# Reading a nanobody interface on YuaD

On the metal-sulfur cluster biosynthesis protein YuaD, our nanobody covered two helical stretches and their adjoining loops. This surface offered leucines and alanines, several arginines, and a loop bearing two consecutive glutamates.

Target sequence: MTVPSNSPGADLFGEPVPLPPQRFEARLAGTLIADGAGFETRAVPSLSVTLEGVPGDRHAGHARPADSRVPWYPRGTPIRNARQLSIVAPDELAEIARRLGVPEVRPEWIGANLVIEGVSRLTRLPPGTRLHFAGGAALAVEGENAPCRHAGRAVGDHFPSQEELDLAFVRAAKGLRGLVAWVERAGDLLAGTGIDVRVPEQRLWTC

Starting nanobody: DVQLQASGGGSVQAGGSLRLSCVASQNISSLSSVGWYRQVPGSQRERVALIFNLIILYAGSVEGRFTISRDNAKNSIYLQMNNLKPEDSAVYYCRAKRGTEYWGQGTQVTVSS

This is the structural model for those sequences.
């Protein structure tokens, strides 16, 4: 006599089966810095990172002031800066562009620091994923970088004849806007080089 | 120029449904933005629903209750309004845009409690 397994993802005792860890290669296609007055980044051949992020970048620092993304803290509360780098994928940007009916959405326009190729559904990478770069740096994925009106306005400024693009961007970019990450180990990020992607075991918490 | 003719308004009890229609005088398939707005006297027009290329947006107060659609073959834009509330009472205007905005004349929706 056997007890049948429940639907996919359960073991013989009815406990959810964790998704196993994964390890694969990806490519660092671009590196960018926001060292000017505005939101946009500009392409550079490489970045050097410290535990404070990208020196000179607008999102550098061990801490950051709490904002609308962490509404459970008063605005301005110093919190750990888990948003030191913004990471995007070209195929996800192309899909945003297709949904909006524009020719392109460039990484620079939305303040991206890294462009990564070779990761299916990059934005869906789970929190805790480690990115080990050939230049010695290691980043920890904090999670999805949820699209906002500010990024939508930045894209819209490049297509001024298409009013309401800023509103449409938030919907169009859901699940496609990329990731935020923080520096776990200092080193270099060298455009054109490899990335060792280490996805942790994923355990579905259900209560 | 694109001329827009809105229809389908009327009076209905709360919880009821109405379907608004808007017929364009010319081809709407090349427009990137079409939608419905509403206005209560003394207030600014507010966006109710918008089709922007492949993206559909709703005002938070109507999401889940209203559905916008378009039929390019009939040059028509529709707003299906379900579970209507008294606060949905307004003049509803269809709007289309390509550089220039084009507005319909409006159709009155009145929801009684």
């Amino acid at each position: 006599m056997t007890v049948p397994s429940n639907s996919p993802g359960a073991d013989l005792f009815g406990e959810p089966v964790p998704l196993p860890p994964q390890r694969f290669e990806a490519r660092l296609a671009g590196t960018l810095i926001a060292d000017g007055a505005g939101f946009e980044t500009r392409a550079v051949p490489s970045l050097s990172v410290t535990l404070e992020g990208v020196p000179g970048d607008r999102h550098a620092g061990h801490a950051r002031p709490a904002d609308s993304r962490v509404p459970w803290y008063p605005r301005g509360t110093p919190i750990r800066n888990a948003r030191q780098l913004s990471i995007v994928a070209p195929d996800e940007l192309a899909e945003i562009a297709r949904r909006l009916g524009v020719p392109e959405v460039r990484p620079e326009w939305i303040g991206a620091n890294l462009v990564i190729e070779g990761v299916s559904r990059l934005t869906r990478l789970p929190p805790g994923t480690r990115l080990h770069f050939a230049g010695g740096a290691a980043l920890a994925v904090e999670g999805e970088n949820a699209p906002c009106r500010h990024a939508g306005r930045a894209v819209g400024d490049h297509f001024p004849s298409q009013e309401e693009l800023d509103l449409a961007f938030v919907r169009a970019a859901k699940g496609l806007r990329g990731l935020v990450a923080w520096v776990e180990r200092a080193g270099d990020l060298l455009a054109g080089t490899g990335i060792d992607v280490r996805v942790p075991e994923q355990r579905l918490w259900t209560c | 120029d694109v001329q827009l003719q809105a229809s389908g308004g009327g009076s209905v009890q709360a919880g009821g449904s109405l379907r608004l229609s808007c017929v364009a005088s010319q081809n709407i398939s090349s427009l990137s933005s079409v939608g419905w707005y509403r206005q209560v006297p003394g207030s600014q027009r507010e966006r109710v629903a918008l089709i922007f290329n492949l993206i559909i947006l709703y005002a938070g107060s109507v999401e889940g209750r209203f559905t916008i659609s378009r039929d390019n073959a009939k040059n028509s834009i529709y707003l299906q309004m379900n579970n209507l509330k008294p606060e949905d009472s307004a003049v509803y205007y269809c709007r289309a845009k390509r550089g220039t905005e084009y507005w319909g004349q409006g159709t009155q929706v009145t929801v009684s409690s």

Every gain, loss or lack of effect described here was estimated by computation, as was every structure; none was measured. Numbering ran sequentially along each chain, without an antibody scheme.

At the outset, the binder's CDR2 loop lay against the helices, while CDR1 and CDR3 faced the target's Glu163 and Glu164. Each mutant was built on, and compared with, the best design so far, the incumbent.

## 1. Ser32 to Asn, Phe52 to Val

The binder's Ser32, in CDR1, had no lasting partner, while Phe52, in CDR2, touched the target's Leu100, Gln162, Glu164, Leu165 and Ala168. Predicted affinity rose sharply, and both changes were kept.

Asn32 lay against the target's Gln162 and Glu163, hydrogen-bonding to the latter's backbone, and Val52 retained Glu164 and Ala168. The binder's Asn53 also switched hydrogen-bond partners. Perhaps the smaller valine let the loops settle, though neither change was tested alone.

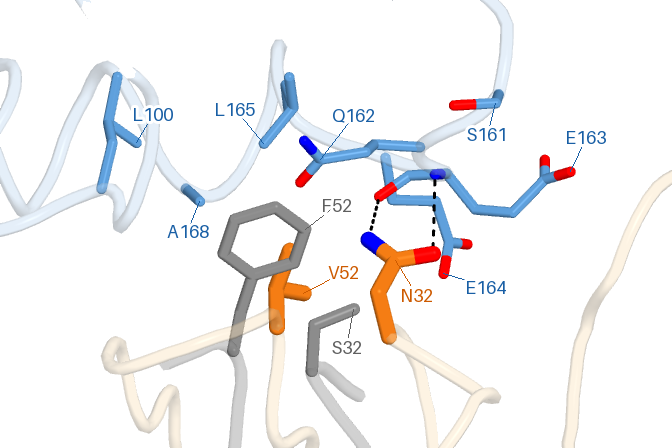
Ser32 to Asn and Phe52 to Val near target Leu100, Gln162, Glu163 and Glu164, with old side chains gray, new ones orange and target residues blue. Throughout, dashed lines are the polar contacts of just the one model drawn; a bond that most other predictions lack is treated as absent in the text.

## 2. Ser29 to Ala, Ser33 to Thr

Within CDR1, Ser29 made no regular contact, and Ser33 hydrogen-bonded to the target's Glu164. This mutant scored below the incumbent.

Neither new residue engaged the target, and neighboring Asn32 lost its contacts. Threonine's extra methyl group may have disturbed the loop's fit.

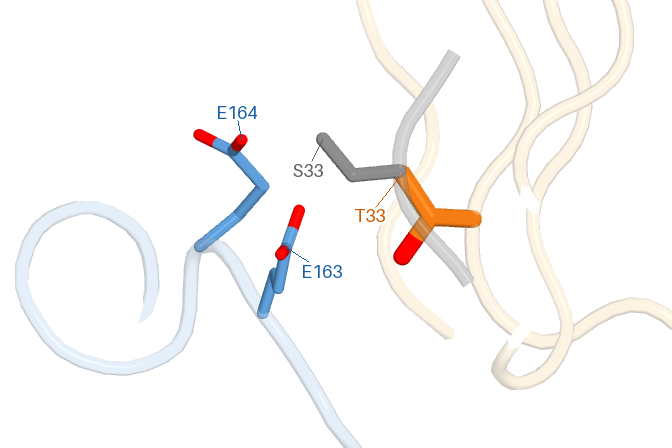
Ser33 to Thr beside target Glu163 and Glu164.

## 3. Arg95 to Glu, Lys97 to Asn

In CDR3, Arg95 formed a salt bridge with the target's Glu164, and Lys97 rested against both glutamates. Predicted affinity fell steeply.

The mutant could not be placed reliably. Removing two positive charges and adding a negative one probably set the binder against this acidic loop.

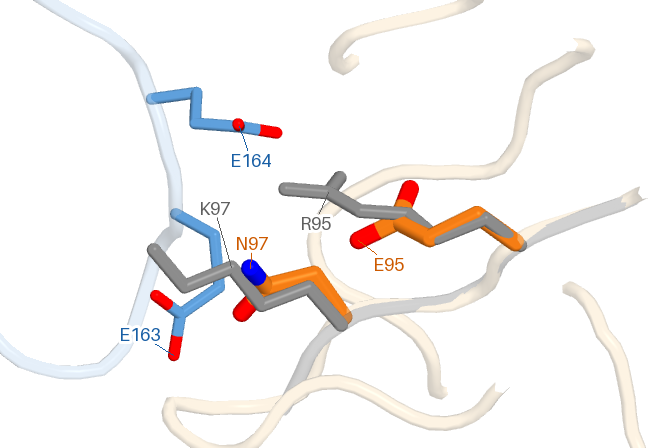
Arg95 to Glu and Lys97 to Asn, overlaid on the incumbent's pose near target Glu163 and Glu164.

## 4. Asn53 to Tyr, Leu54 to Tyr

In CDR2, Asn53 hydrogen-bonded to the target's Gln162 and Leu100 backbone, while Leu54 touched target Gly101. The pair of tyrosines scored far below the incumbent.

No trustworthy binding arrangement emerged. Two bulky rings may have been too much for this close approach to the target's backbone.

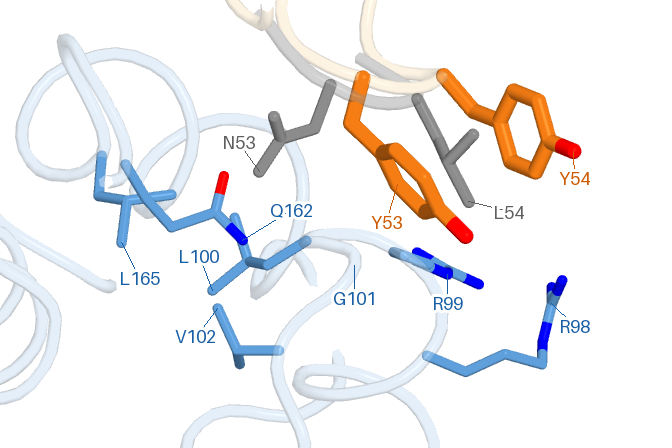
Asn53 to Tyr and Leu54 to Tyr near target Leu100, Gly101 and Gln162.

## 5. Leu57 to Phe, Arg95 to His

Leu57, in CDR2, leaned on the target's Leu167 and Arg171, and the binder's Arg95 paired with target Glu164. These changes were predicted to destabilize the complex.

Phe57 kept both partners and added target Ala168, but His95 made no lasting contact. Histidine is shorter and mostly uncharged, so the missing salt bridge was a plausible cause.

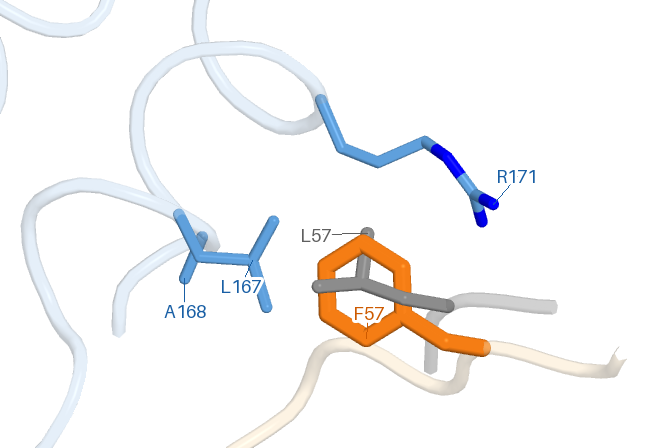
Leu57 to Phe beside target Leu167, Ala168 and Arg171.

## 6. Ser33 to Lys, Leu54 to His

The binder's Ser33 and Leu54 met the target's Glu164 and Gly101, respectively. With both replaced, predicted affinity fell a long way.

The mutant's position was uncertain. Lysine might seem a natural partner for glutamate, but it may have lacked room, or histidine may have fitted poorly.

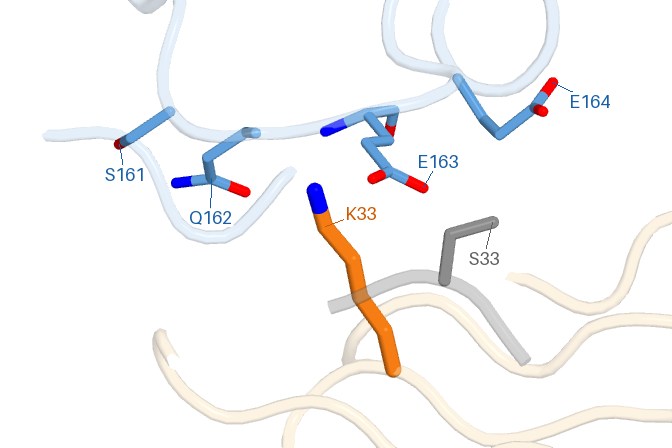
Ser33 to Lys near target Gln162, Glu163 and Glu164.

## 7. Ile28 to Leu, Ile55 to Val

Ile28, in CDR1, had no consistent partner, whereas Ile55, in CDR2, touched the target's Arg99, Leu100, Ala168, Arg171 and Ala172. The mutant scored above the incumbent and replaced it, carrying both changes forward.

Leu28 remained unengaged, and Val55 kept only target Leu100, Ala168 and Arg171. The contacts did not explain the gain.

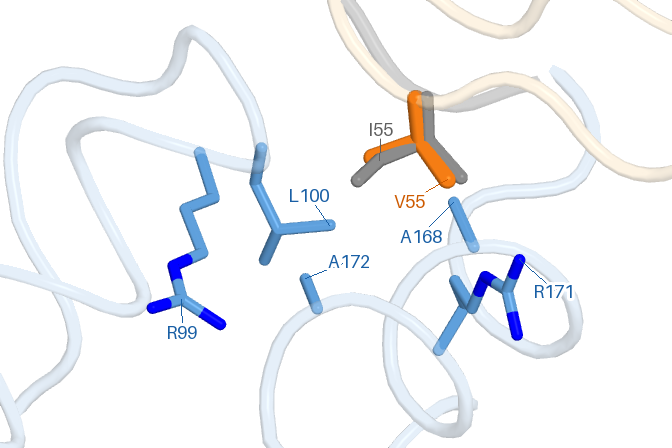
Ile55 to Val among target Arg99, Leu100, Ala168, Arg171 and Ala172.

## 8. Lys97 to Phe, Arg98 to Glu

The binder's Lys97 lay against both target glutamates, and its own Arg98, also in CDR3, grazed Glu163. Together the changes were predicted to destabilize the complex greatly.

Phe97 touched target Glu163, Glu98 found no partner, and the binder's Ser33 and Arg95 both let go of Glu164. Making CDR3 less positive again seemed unsuited to the acidic loop.

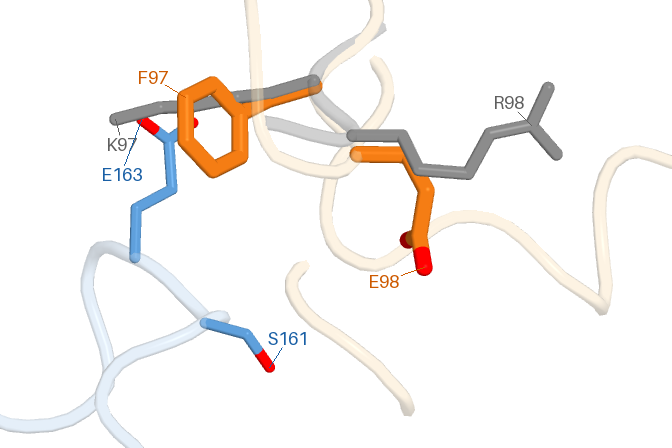
Lys97 to Phe and Arg98 to Glu near target Ser161 and Glu163, with the incumbent overlaid on the mutant's pose.

## 9. Asn53 to Gly, Lys97 to Phe

The binder's Asn53 held the target's Gln162 and Leu100 backbone, while its Lys97 spanned the glutamates. Predicted affinity fell.

Gly53 only brushed the target, and Phe97 rested on target Gln162 and Glu163. Either the lost hydrogen bonds or the lost charge could have been responsible.

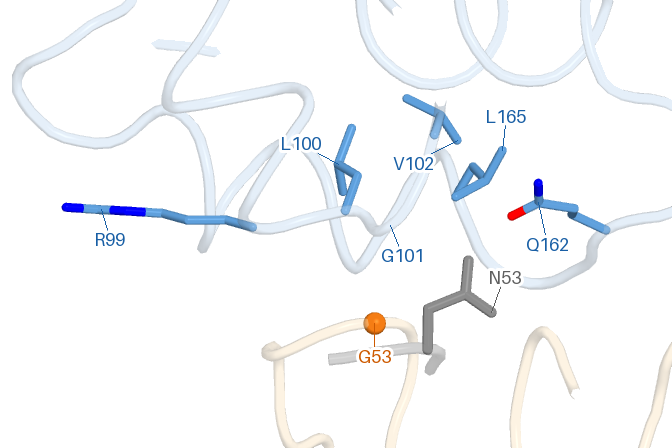
Asn53 to Gly near target Arg99, Leu100, Gly101 and Gln162.

## 10. Asn53 to Leu, Leu57 to Ile

Here the hydrogen-bonding Asn53 changed along with the binder's Leu57, which covered target Leu167 and Arg171. By the score, this mutant was inferior.

Leu53 touched target Gln162 without hydrogen-bonding, and Ile57 reached only Leu167. Leucine roughly matches asparagine in size, suggesting that the amide mattered, although the lost Arg171 contact may have contributed.

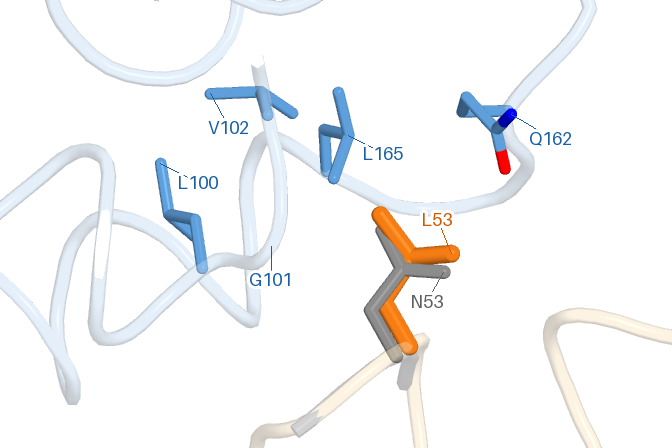
Asn53 to Leu near target Leu100, Gly101 and Gln162.

## 11. Asn32 to Glu, Ile56 to Val

The binder's Asn32 gripped the target's Glu163 backbone, and Ile56, in CDR2, skimmed target Arg171. The result scored far below the incumbent.

Val56 behaved like its predecessor, but Glu32 disengaged, the binder shifted, and its Val52 lost contact. Repulsion from the target's glutamates was a likely reason.

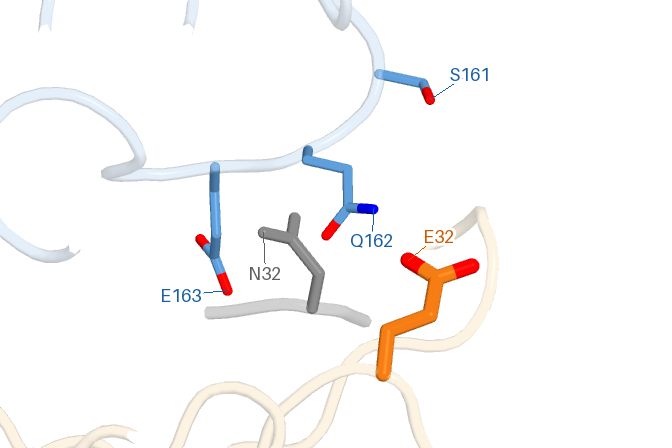
Asn32 to Glu beside target Ser161, Gln162 and Glu163.

## 12. Leu50 to Gly, Lys97 to Asn

Leu50, in CDR2, lightly touched the target's Glu164 and Leu167, while the binder's Lys97 met both glutamates. A large fall in predicted affinity followed.

Gly50 had no partner, Asn97 kept only target Glu163, and the binder's Leu57 lost Leu167. Beyond the missing charge, glycine may have removed support beneath CDR2.

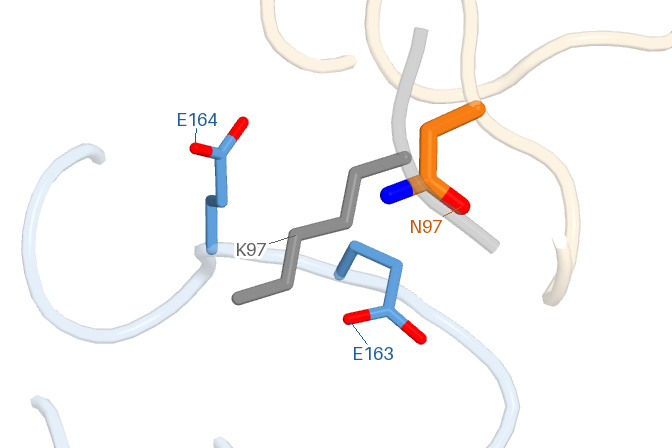
Lys97 to Asn beside target Glu163 and Glu164.

## 13. Leu57 to Arg, Arg95 to Lys

The binder's Leu57 sat on target Leu167 and Arg171, and its Arg95 bridged to Glu164. The mutant proved far inferior by the score.

No dependable placement was found. Arg57 may have been repelled by the target's Arg171, and lysine may have lacked the reach of Arg95.

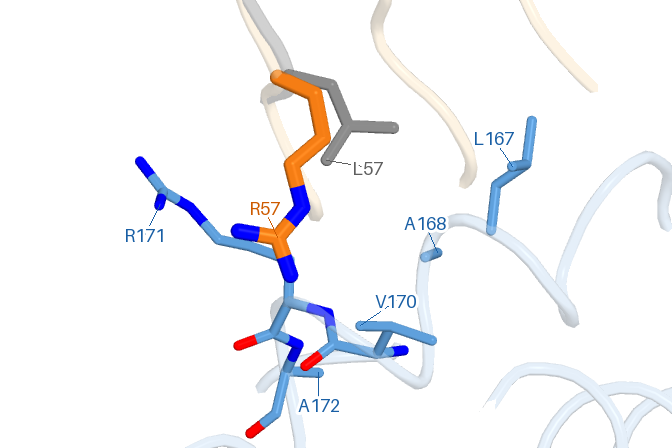
Leu57 to Arg, overlaid on the incumbent's pose near target Leu167, Ala168 and Arg171.

## 14. Asn32 to Asp, Leu50 to Phe

The binder's Asn32 engaged target Gln162 and Glu163, while its Leu50 just reached Glu164 and Leu167. Changing them was predicted to destabilize the complex severely.

Neither replacement held a contact, and the binder's Asn53 lost its bond to the target's Leu100 backbone. Aspartate resembles asparagine in shape, but is negative and lacks its hydrogen-bond donor, which probably hurt; the bulkier Phe50 could also have interfered.

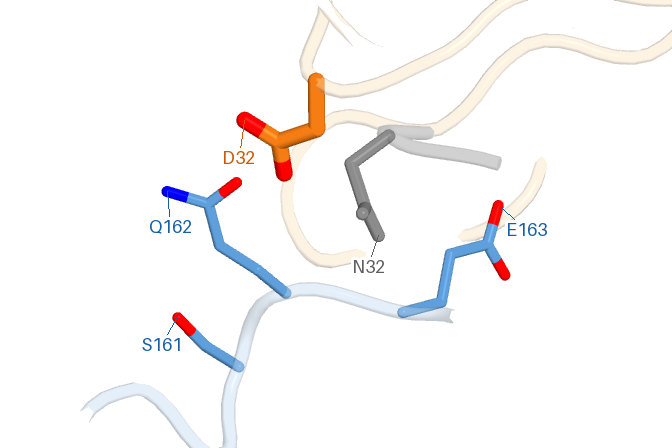
Asn32 to Asp beside target Ser161, Gln162 and Glu163.

## 15. Asn53 to Ile, Leu57 to Phe

In CDR2, Asn53 bonded to the target's Leu100 and Gln162, and Leu57 met its Leu167 and Arg171. Predicted affinity fell sharply.

The modelled complex was too uncertain to assign contacts. As with the other replacements at position 53, losing the amide offered a plausible explanation.

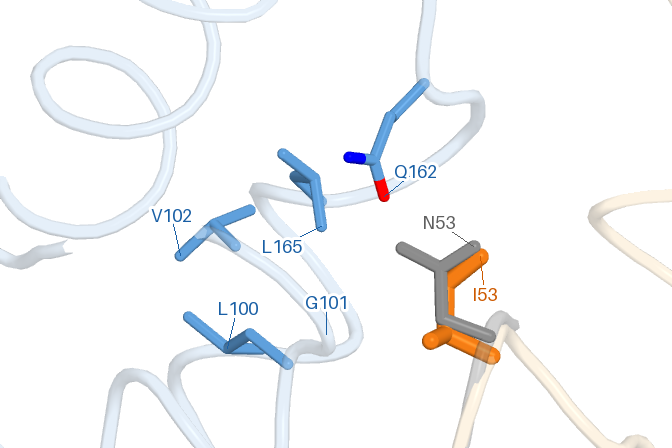
Asn53 to Ile near target Leu100, Gly101 and Gln162.

## 16. Leu57 to Ile, Lys97 to Arg

The binder's Leu57 touched target Leu167 and Arg171, and its Lys97 lay along the glutamates. This conservative pair scored below the incumbent.

Arg97 formed salt bridges with both target glutamates, while Ile57 again lost Arg171. The new bridges apparently did not offset the lost packing, or carried a cost of their own.

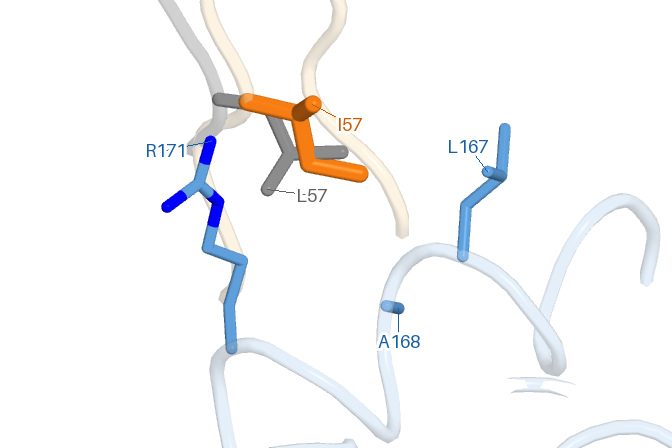
Leu57 to Ile beside target Leu167, Ala168 and Arg171.

## What this surface favored

The best design was mutant 7, combining Ile28 to Leu, Ser32 to Asn, Phe52 to Val and Ile55 to Val. It scored far above the start, with a confidently predicted interface.

Final nanobody: DVQLQASGGGSVQAGGSLRLSCVASQNLSSLNSVGWYRQVPGSQRERVALIVNLVILYAGSVEGRFTISRDNAKNSIYLQMNNLKPEDSAVYYCRAKRGTEYWGQGTQVTVSS

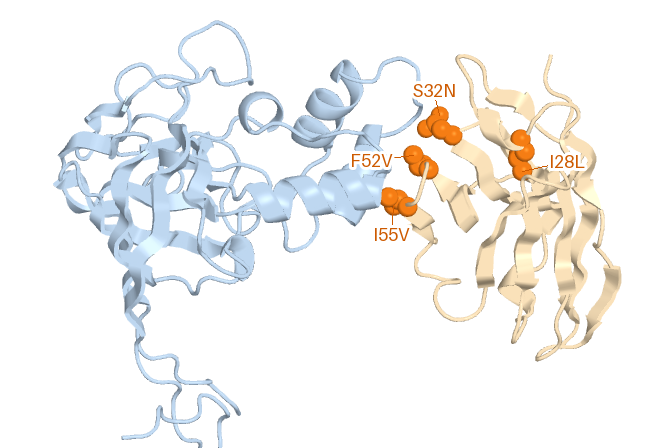
The whole final complex, with the target pale blue, the binder pale orange and side chains differing from the start as orange spheres.

Because changes came in pairs, preferences at single positions remained inferences. Facing the target's acidic loop, the predictions favored neutral hydrogen-bonding side chains, the binder's Asn32 and Ser33, backed by positive Arg95 and Lys97. In CDR2, they favored an amide at 53 to link the target's Leu100 backbone and Gln162, surrounded by aliphatic Leu50, Val52, Leu54, Val55 and Leu57.

They disfavored mutants that put an acid at binder position 32, drained positive charge from CDR3, enlarged Ser33, or replaced Asn53, Leu57 or Arg95. Extra contacts alone did not ensure higher predicted affinity.